User: How does this nanobody sit on its target, a bacterial pyridine nucleotide-disulphide oxidoreductase dimerisation domain-containing protein?

Target: MIYTAPELAWVGRNEEELKEAGIDYRIGKFPFTANGRAKVNNTTDGFVKILADAATDRVLGVHILGAHAGDMIAEAAIAMEFSASAEDIARTCHAHPTLTEAVKEAALAVEDRALHM

Starting nanobody: EVQLVESGGGLVQPGGSLRLSCAASGFTLSDSYMAWFRQAPGKEREGVSGIATRSGGPYYADSVKGRFTISSDNAKNTVYLQMNSLRPEDTAVYYCARIEFKLVGGRVTPYNYYWGKGTLVTVSS

The two are predicted to dock like this:
Amino acid sequence: MIYTAPELAWVGRNEEELKEAGIDYRIGKFPFTANGRAKVNNTTDGFVKILADAATDRVLGVHILGAHAGDMIAEAAIAMEFSASAEDIARTCHAHPTLTEAVKEAALAVEDRALHM
Amino acid sequence: EVQLVESGGGLVQPGGSLRLSCAASGFTLSDSYMAWFRQAPGKEREGVSGIATRSGGPYYADSVKGRFTISSDNAKNTVYLQMNSLRPEDTAVYYCARIEFKLVGGRVTPYNYYWGKGTLVTVSS
């Protein structure tokens, strides 16, 4: 499979699958712009979305849309291989705060938030 | 052509420390998904720690969090596992692994694992 820009990459399950399974979950989402570091007020060029089990905080799925989604999803794929929680991702020290910073911010949003629809 | 050679295993007392090394050849470590697995006698191989060498991590199994640290040295093409506060239940053959992922219809899944030969760690008083 070849990554293209803008890229969509994901691991795990989506919200429809979780709802069909009757699993309660929380969402952390961090929008970003591919054109620079300043955020666009009302629009984004992409996002990172993390779905976590409401009871255990275990990551159930990660969805990334953006210019470097394939690169960014690698951290999520490794995290899920080891059954990481959203808190594990949020606490992970990133050696360089680049594309993976969006994954960390999305994980932090999971713990700071009431249910979204 | 891909080769992973583990070293640093041995006999250690409970509470002790060991550092495992995984020398990689046949590929460049800098864009790799690397992990340590272990297999105790009579048990299935289980994941211990993993790292995406470009984007970060690391991640750990619950049983080793706070005690084990995975790291990489891209200049030496080597991955390490620092094991502190070792317990008898950590006794196992430890394997270094390179994980390949594939993207199908947007979904990323592990596709292939390259394994080293393993290094034995025995934690016993």

Model: All structures and outcomes here are computed, and none is an experimental measurement. Numbering runs sequentially along each chain, without an antibody scheme.

The binder's Tyr33, Ala35, Tyr59 and Phe101 cover a largely hydrophobic helical face around target Ile78 and Phe82. CDR3 residues 106 and 108 form backbone hydrogen bonds with Trp10, on a target strand. Framework Lys65 makes a salt bridge with target Asp88.

This design is the first template, meaning the best so far, against which each round is judged. Substitutions are always in the binder, and their contact partners are in the target.

User: The first round is Gly50Phe + Ala52Phe + Arg54His, in CDR2. Gly50 grazes Ile78 and Phe82, Ala52 grazes Ile78, and Arg54 brushes Asp71. What happens?

Model: The combination is predicted to impair binding, and no reliable pose emerges. Two added rings may crowd the helix, though no single substitution can be blamed.

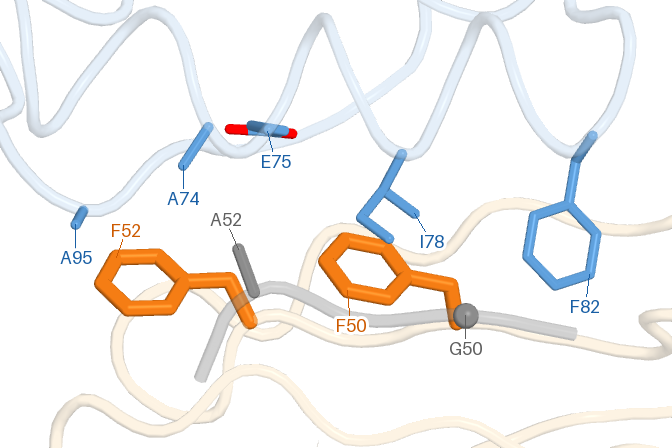
Gly50Phe and Ala52Phe near Ile78 and Phe82, with old side chains gray, new ones orange and target residues blue. Throughout, dashed lines are the polar contacts of just the one model drawn; a bond that most other predictions lack is treated as absent in the text.

User: What about Ser55Thr + Tyr113His? Ser55 lightly touches Glu75, His94 and Thr100, while Tyr113 in CDR3 hydrogen-bonds to Glu81.

Model: Computed binding is about unchanged, so the template stays. The pose is too uncertain to show whether histidine keeps that bond.

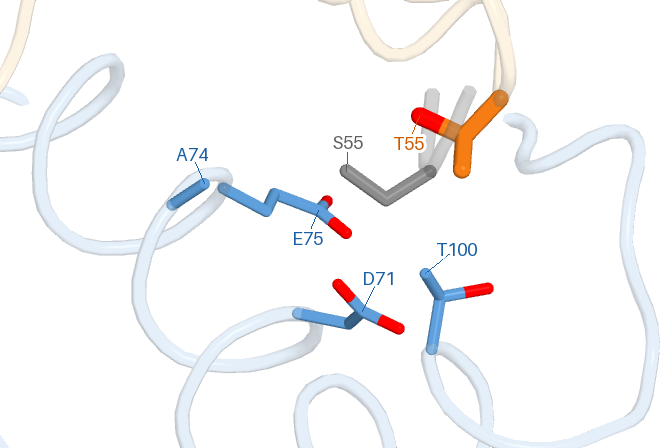
Ser55Thr with target Asp71, Glu75 and Thr100.

User: Pro110 in CDR3 only skims Glu81. How does Pro110Ile fare?

Model: The calculation has no real preference, and proline stays. Isoleucine also just skims Glu81, probably offering the carboxylate little. Binder Tyr59 trades contact with Ile78 for Phe82.

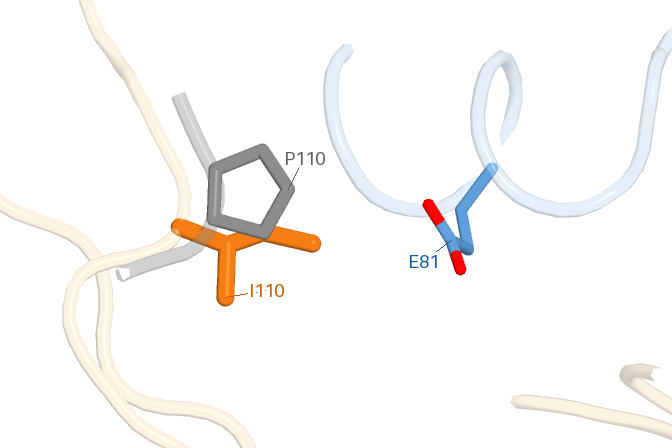
Pro110Ile beside target Glu81.

User: Next is Pro58Ser + Gly106Gln. Pro58 in CDR2 brushes Thr92, and Gly106 bonds to the Trp10 backbone.

Model: This pair is predicted to improve binding and becomes the template. Gln106 keeps the backbone bond and adds contact with Leu8, Ser58 still brushes Thr92, and binder Ser55 gains a hydrogen bond to Glu75. Glutamine may extend the grip along the strand, but the two effects cannot be separated.

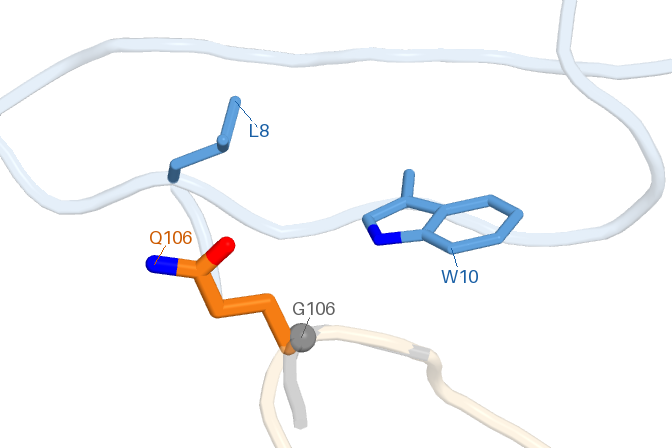
Gly106Gln with target Leu8 and Trp10.

User: And Gly50Tyr + Tyr59His + Arg107His? Gly50 grazes the helix. Tyr59 hydrogen-bonds to Glu75 and lies against Ile78, Ala79, Ala84, Ile89 and Thr92. Arg107 rests on Trp10, bonds to the Gly12 backbone and pairs with Glu17.

Model: Computed binding goes down sharply, with no dependable pose. Histidine is less hydrophobic than tyrosine and shorter than arginine, so two anchors may weaken while position 50 becomes crowded.

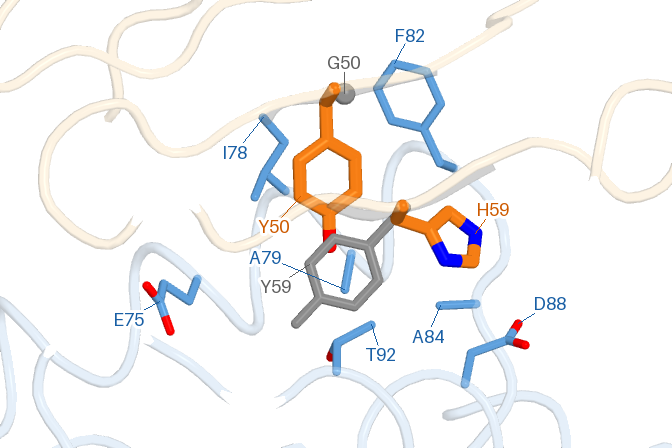
Tyr59His and Gly50Tyr around target Glu75, Ile78 and Phe82.

User: What of Thr53Val + Gly57Ala, in CDR2? Thr53 has no lasting contact, and Gly57 lightly meets Glu75, Thr92 and His94.

Model: The variant is expected to be a stronger binder, and both substitutions carry forward. Val53 still has no steady partner, and Ala57 adds only a slight touch on Cys93. The contacts explain little, though replacing glycine might steady the loop.

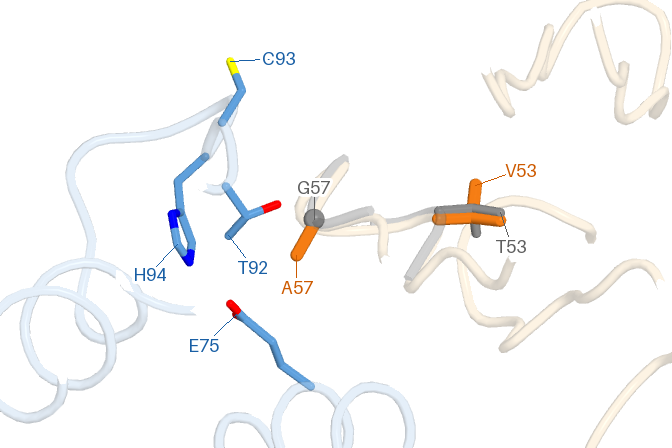
Gly57Ala and Thr53Val, with target Thr92, Cys93 and His94.

User: Now Gly50Leu + Ser55Asp + Arg107Asn. Gly50 sits by Ile78 and Phe82, Ser55 now bonds backbone to backbone with Ala95, and Arg107 holds Trp10, Gly12 and Glu17.

Model: The calculation strongly disfavors this set and cannot place it with confidence. Plausibly, aspartate is repelled by Glu75, leucine lacks room, or neutral asparagine misses the salt bridge.

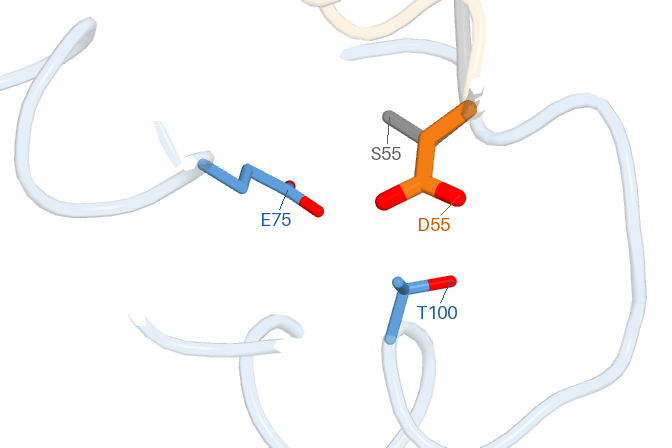
Ser55Asp near target Glu75 and Thr100, overlaid on the earlier design's pose.

User: Tyr33 in CDR1 leans on Ala74 and Ile78. What does Tyr33Trp do?

Model: Computed binding goes down. Tryptophan keeps both contacts and even hydrogen-bonds to the Ala74 backbone, so lost contacts are not the explanation. Its bulk may be awkward here.

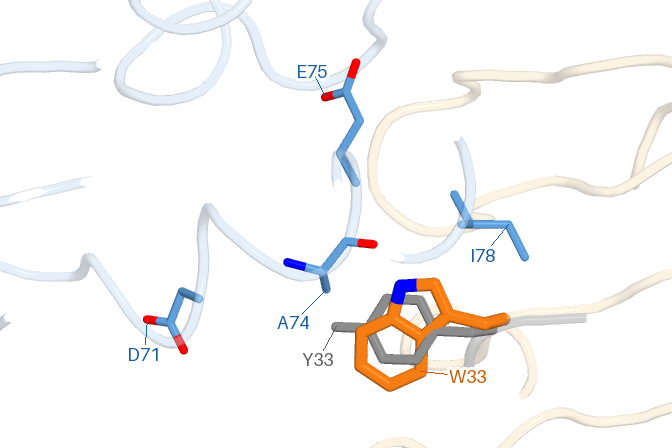
Tyr33Trp with target Ala74, Glu75 and Ile78.

User: How about Tyr59Leu + Leu103Met? Tyr59 now nestles among Ile78, Ala79, Ala84, Asp88, Ile89 and Thr92, while Leu103 in CDR3 has no steady partner.

Model: A much weaker binder is expected, and its pose is unresolved. Losing the tyrosine is the likelier cause, since leucine cannot span the same broad patch.

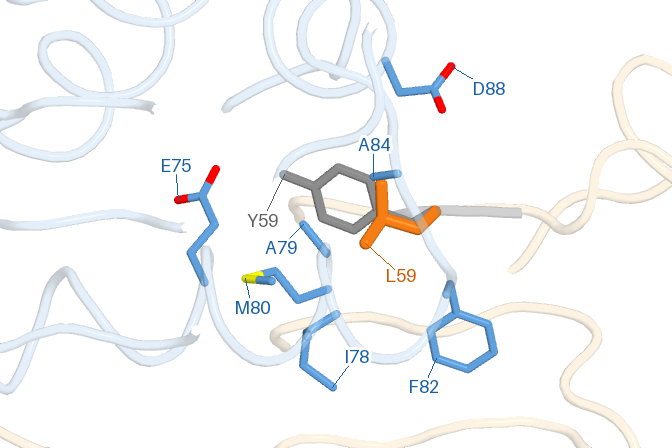
Tyr59Leu near target Ile78, Ala79 and Ala84, superimposed on the earlier design's pose.

User: Take Ser55Tyr + Tyr59Phe, replacing the serine bonded to Ala95 and that same tyrosine.

Model: These are predicted to impair binding, with no trustworthy pose. Phenylalanine keeps the ring, so the missing hydroxyl, the bulk at 55, or both could be responsible.

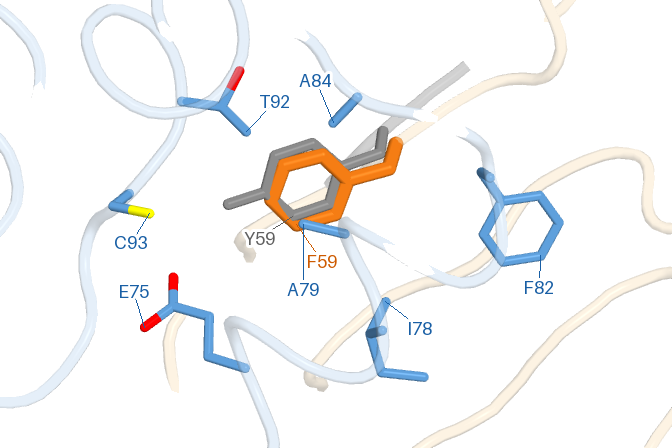
Tyr59Phe among target Glu75, Ile78, Ala79 and Thr92.

User: Val108 bonds to the Trp10 backbone and contacts Ile73. What is the outlook for Val108Tyr?

Model: It is disfavored by the calculation. Tyrosine retains both interactions and reaches Ala74 and Ala77, so more contact need not help. Compact, β-branched valine may better suit the strand pairing and the space beside the helix.

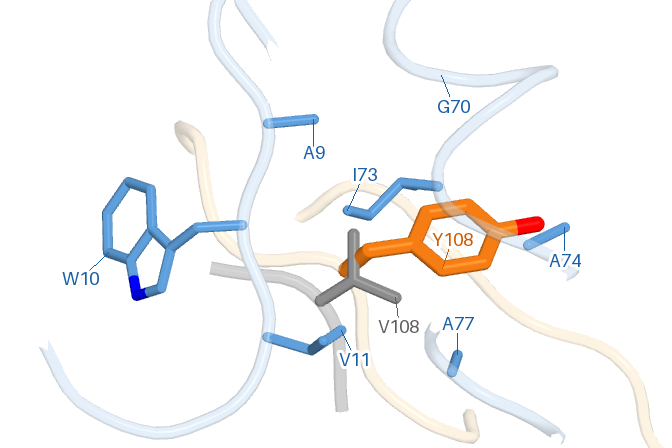
Val108Tyr with target Trp10, Ile73, Ala74 and Ala77.

User: And Arg107Gly + Pro110Ile? Arg107 engages Trp10, Gly12 and Glu17, and Pro110 skims Glu81.

Model: Computed binding falls. Gly107 merely brushes Trp10, losing the Gly12 bond and the salt bridge, and Ile110 still skims Glu81. Binder Gln106 gains a backbone bond to Trp10 but leaves Leu8. Pro110Ile alone was neutral on an earlier template, which points to the missing arginine.

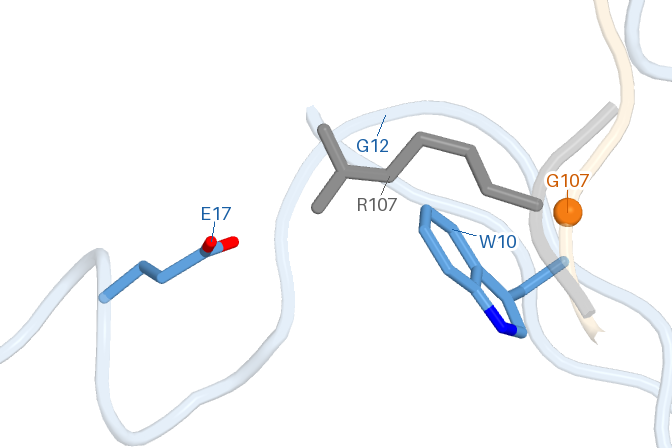
Arg107Gly with target Trp10, Gly12 and Glu17.

User: Consider Tyr33Lys + Tyr59Val. Tyr33 lies against Ala74 and Ile78, and Tyr59 covers the patch from Ile78 to Thr92.

Model: The pair is predicted to impair binding severely, leaving no credible pose. Valine is probably too small for that patch, and this round cannot reveal lysine's own effect.

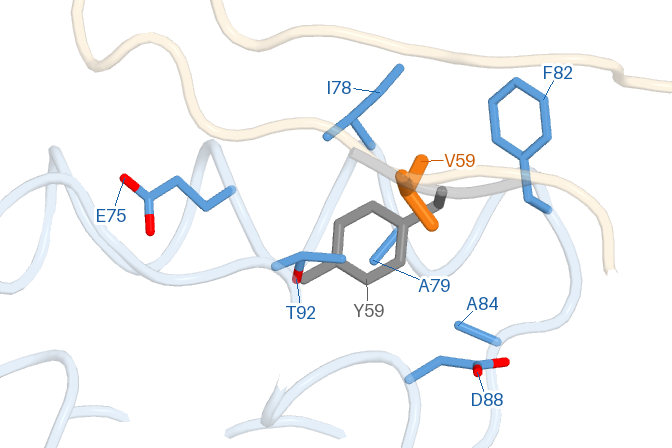
Tyr59Val amid target Ile78, Ala79, Phe82 and Ala84.

User: What does Pro110Arg do to the proline skimming Glu81?

Model: Computed binding goes up, and Arg110 joins the template. It makes no steady contact, and binder Gln106 loses its packing against Trp10, so contacts do not explain the gain. Since isoleucine made no difference, long-range attraction to the acidic surface is more plausible than simply removing proline.

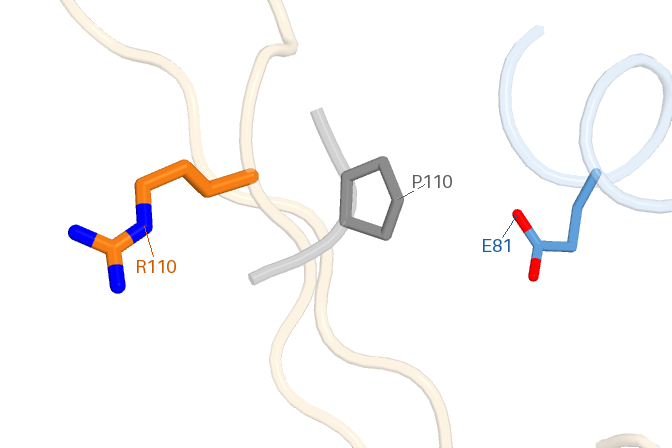
Pro110Arg and target Glu81.

User: Next comes Tyr33Lys + Arg54Lys + Tyr111Arg. Tyr33 contacts Ala74 and Ile78, Arg54 grazes Ala95 and His96, and Tyr111 in CDR3 rests against Glu81.

Model: The calculation favors this trio, making it the template. Lys33 keeps both contacts and adds Glu75, Lys54 settles against His96, and Arg111 forms a salt bridge with Glu81. Binder Ser55 gains Thr100, while binder Phe37 loses Phe82. Positive charge near the glutamates probably helps, though the credit cannot be divided. Lysine's acceptance here also suggests that Tyr59Val drove the earlier drop.

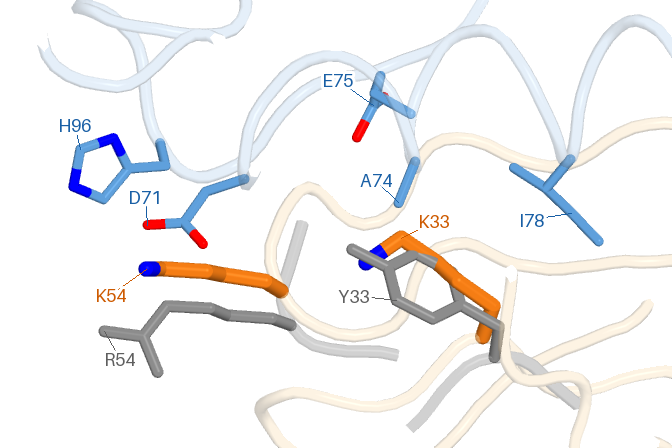
Tyr33Lys and Arg54Lys with target Glu75, Ile78 and His96.

User: What about Gly50Arg + Val108Arg? Gly50 grazes Ile78 and Phe82, and Val108 pairs with Trp10 while contacting Val11 and Ile73.

Model: This is expected to be a far weaker binder, with no well-defined pose. Both arginines would put long, charged side chains into seemingly tight hydrophobic surroundings.

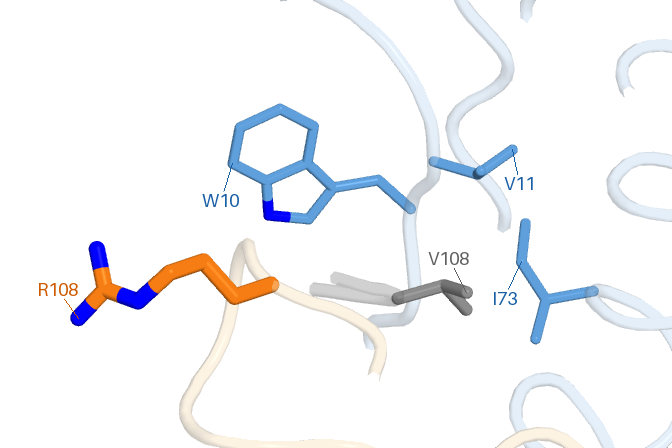
Val108Arg by target Trp10, Val11 and Ile73, laid over the earlier design's pose.

User: Leu103 now lightly touches Ala9, Gly70 and Ile73. How does Leu103Arg fare?

Model: Predicted binding holds about level, so leucine stays. Arginine forms a salt bridge with Glu7 and lies against Ala9, but the cost of shedding water may cancel that benefit.

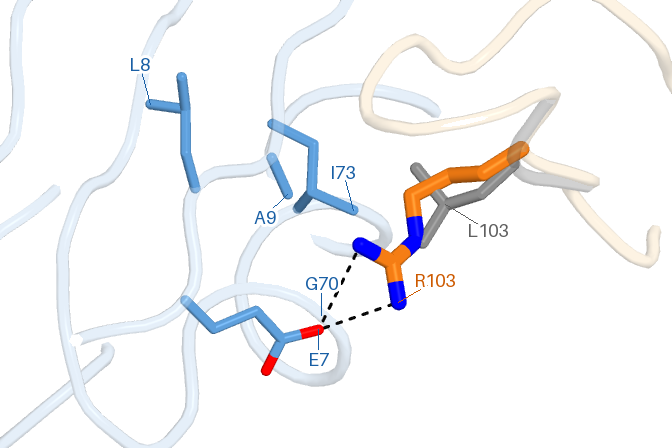
Leu103Arg with target Glu7, Ala9 and Ile73.

User: Which design is best overall?

Model: It carries Tyr33Lys + Thr53Val + Arg54Lys + Gly57Ala + Pro58Ser + Gly106Gln + Pro110Arg + Tyr111Arg. It is predicted to bind far better than the start, with moderate confidence in the modelled interface.

Final nanobody: EVQLVESGGGLVQPGGSLRLSCAASGFTLSDSKMAWFRQAPGKEREGVSGIAVKSGASYYADSVKGRFTISSDNAKNTVYLQMNSLRPEDTAVYYCARIEFKLVGQRVTRRNYYWGKGTLVTVSS

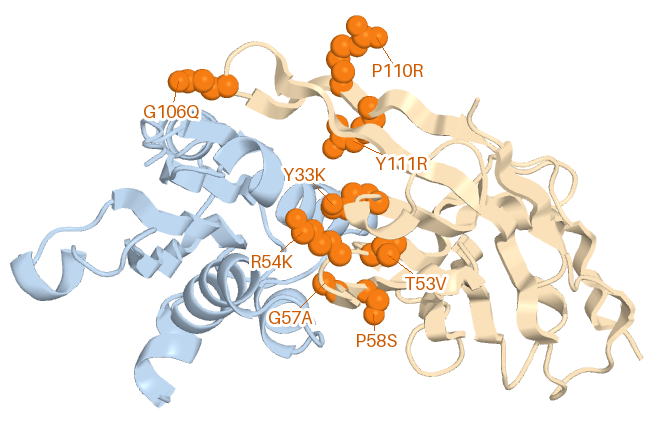
The whole final complex, target pale blue and binder pale orange, with side chains that differ from the start as orange spheres.

User: So what does this target want from a binder?

Model: The predictions favor hydrophobic cover for the target's helical face, from Tyr59, Phe101 and Ala35. Along the target's Trp10 strand, they favor backbone pairing through Gln106 and compact Val108, with Arg107 reaching Glu17. Small binder residues at 55, 57 and 58 hydrogen-bond to the target loop from Thr92 to Ala95.

Positive charge suits the acidic rim, with binder Lys33 near Glu75, Lys65 at Asp88, Arg111 at Glu81 and Arg110 nearby, although a new salt bridge does not guarantee a gain.

The calculations argue against larger aromatics at 33 and 108. They also disfavor every variant that enlarges Gly50 or replaces Tyr59 or Arg107, though those substitutions always came with others. The favored pattern keeps the hydrophobic center snug and puts added charge around its edge.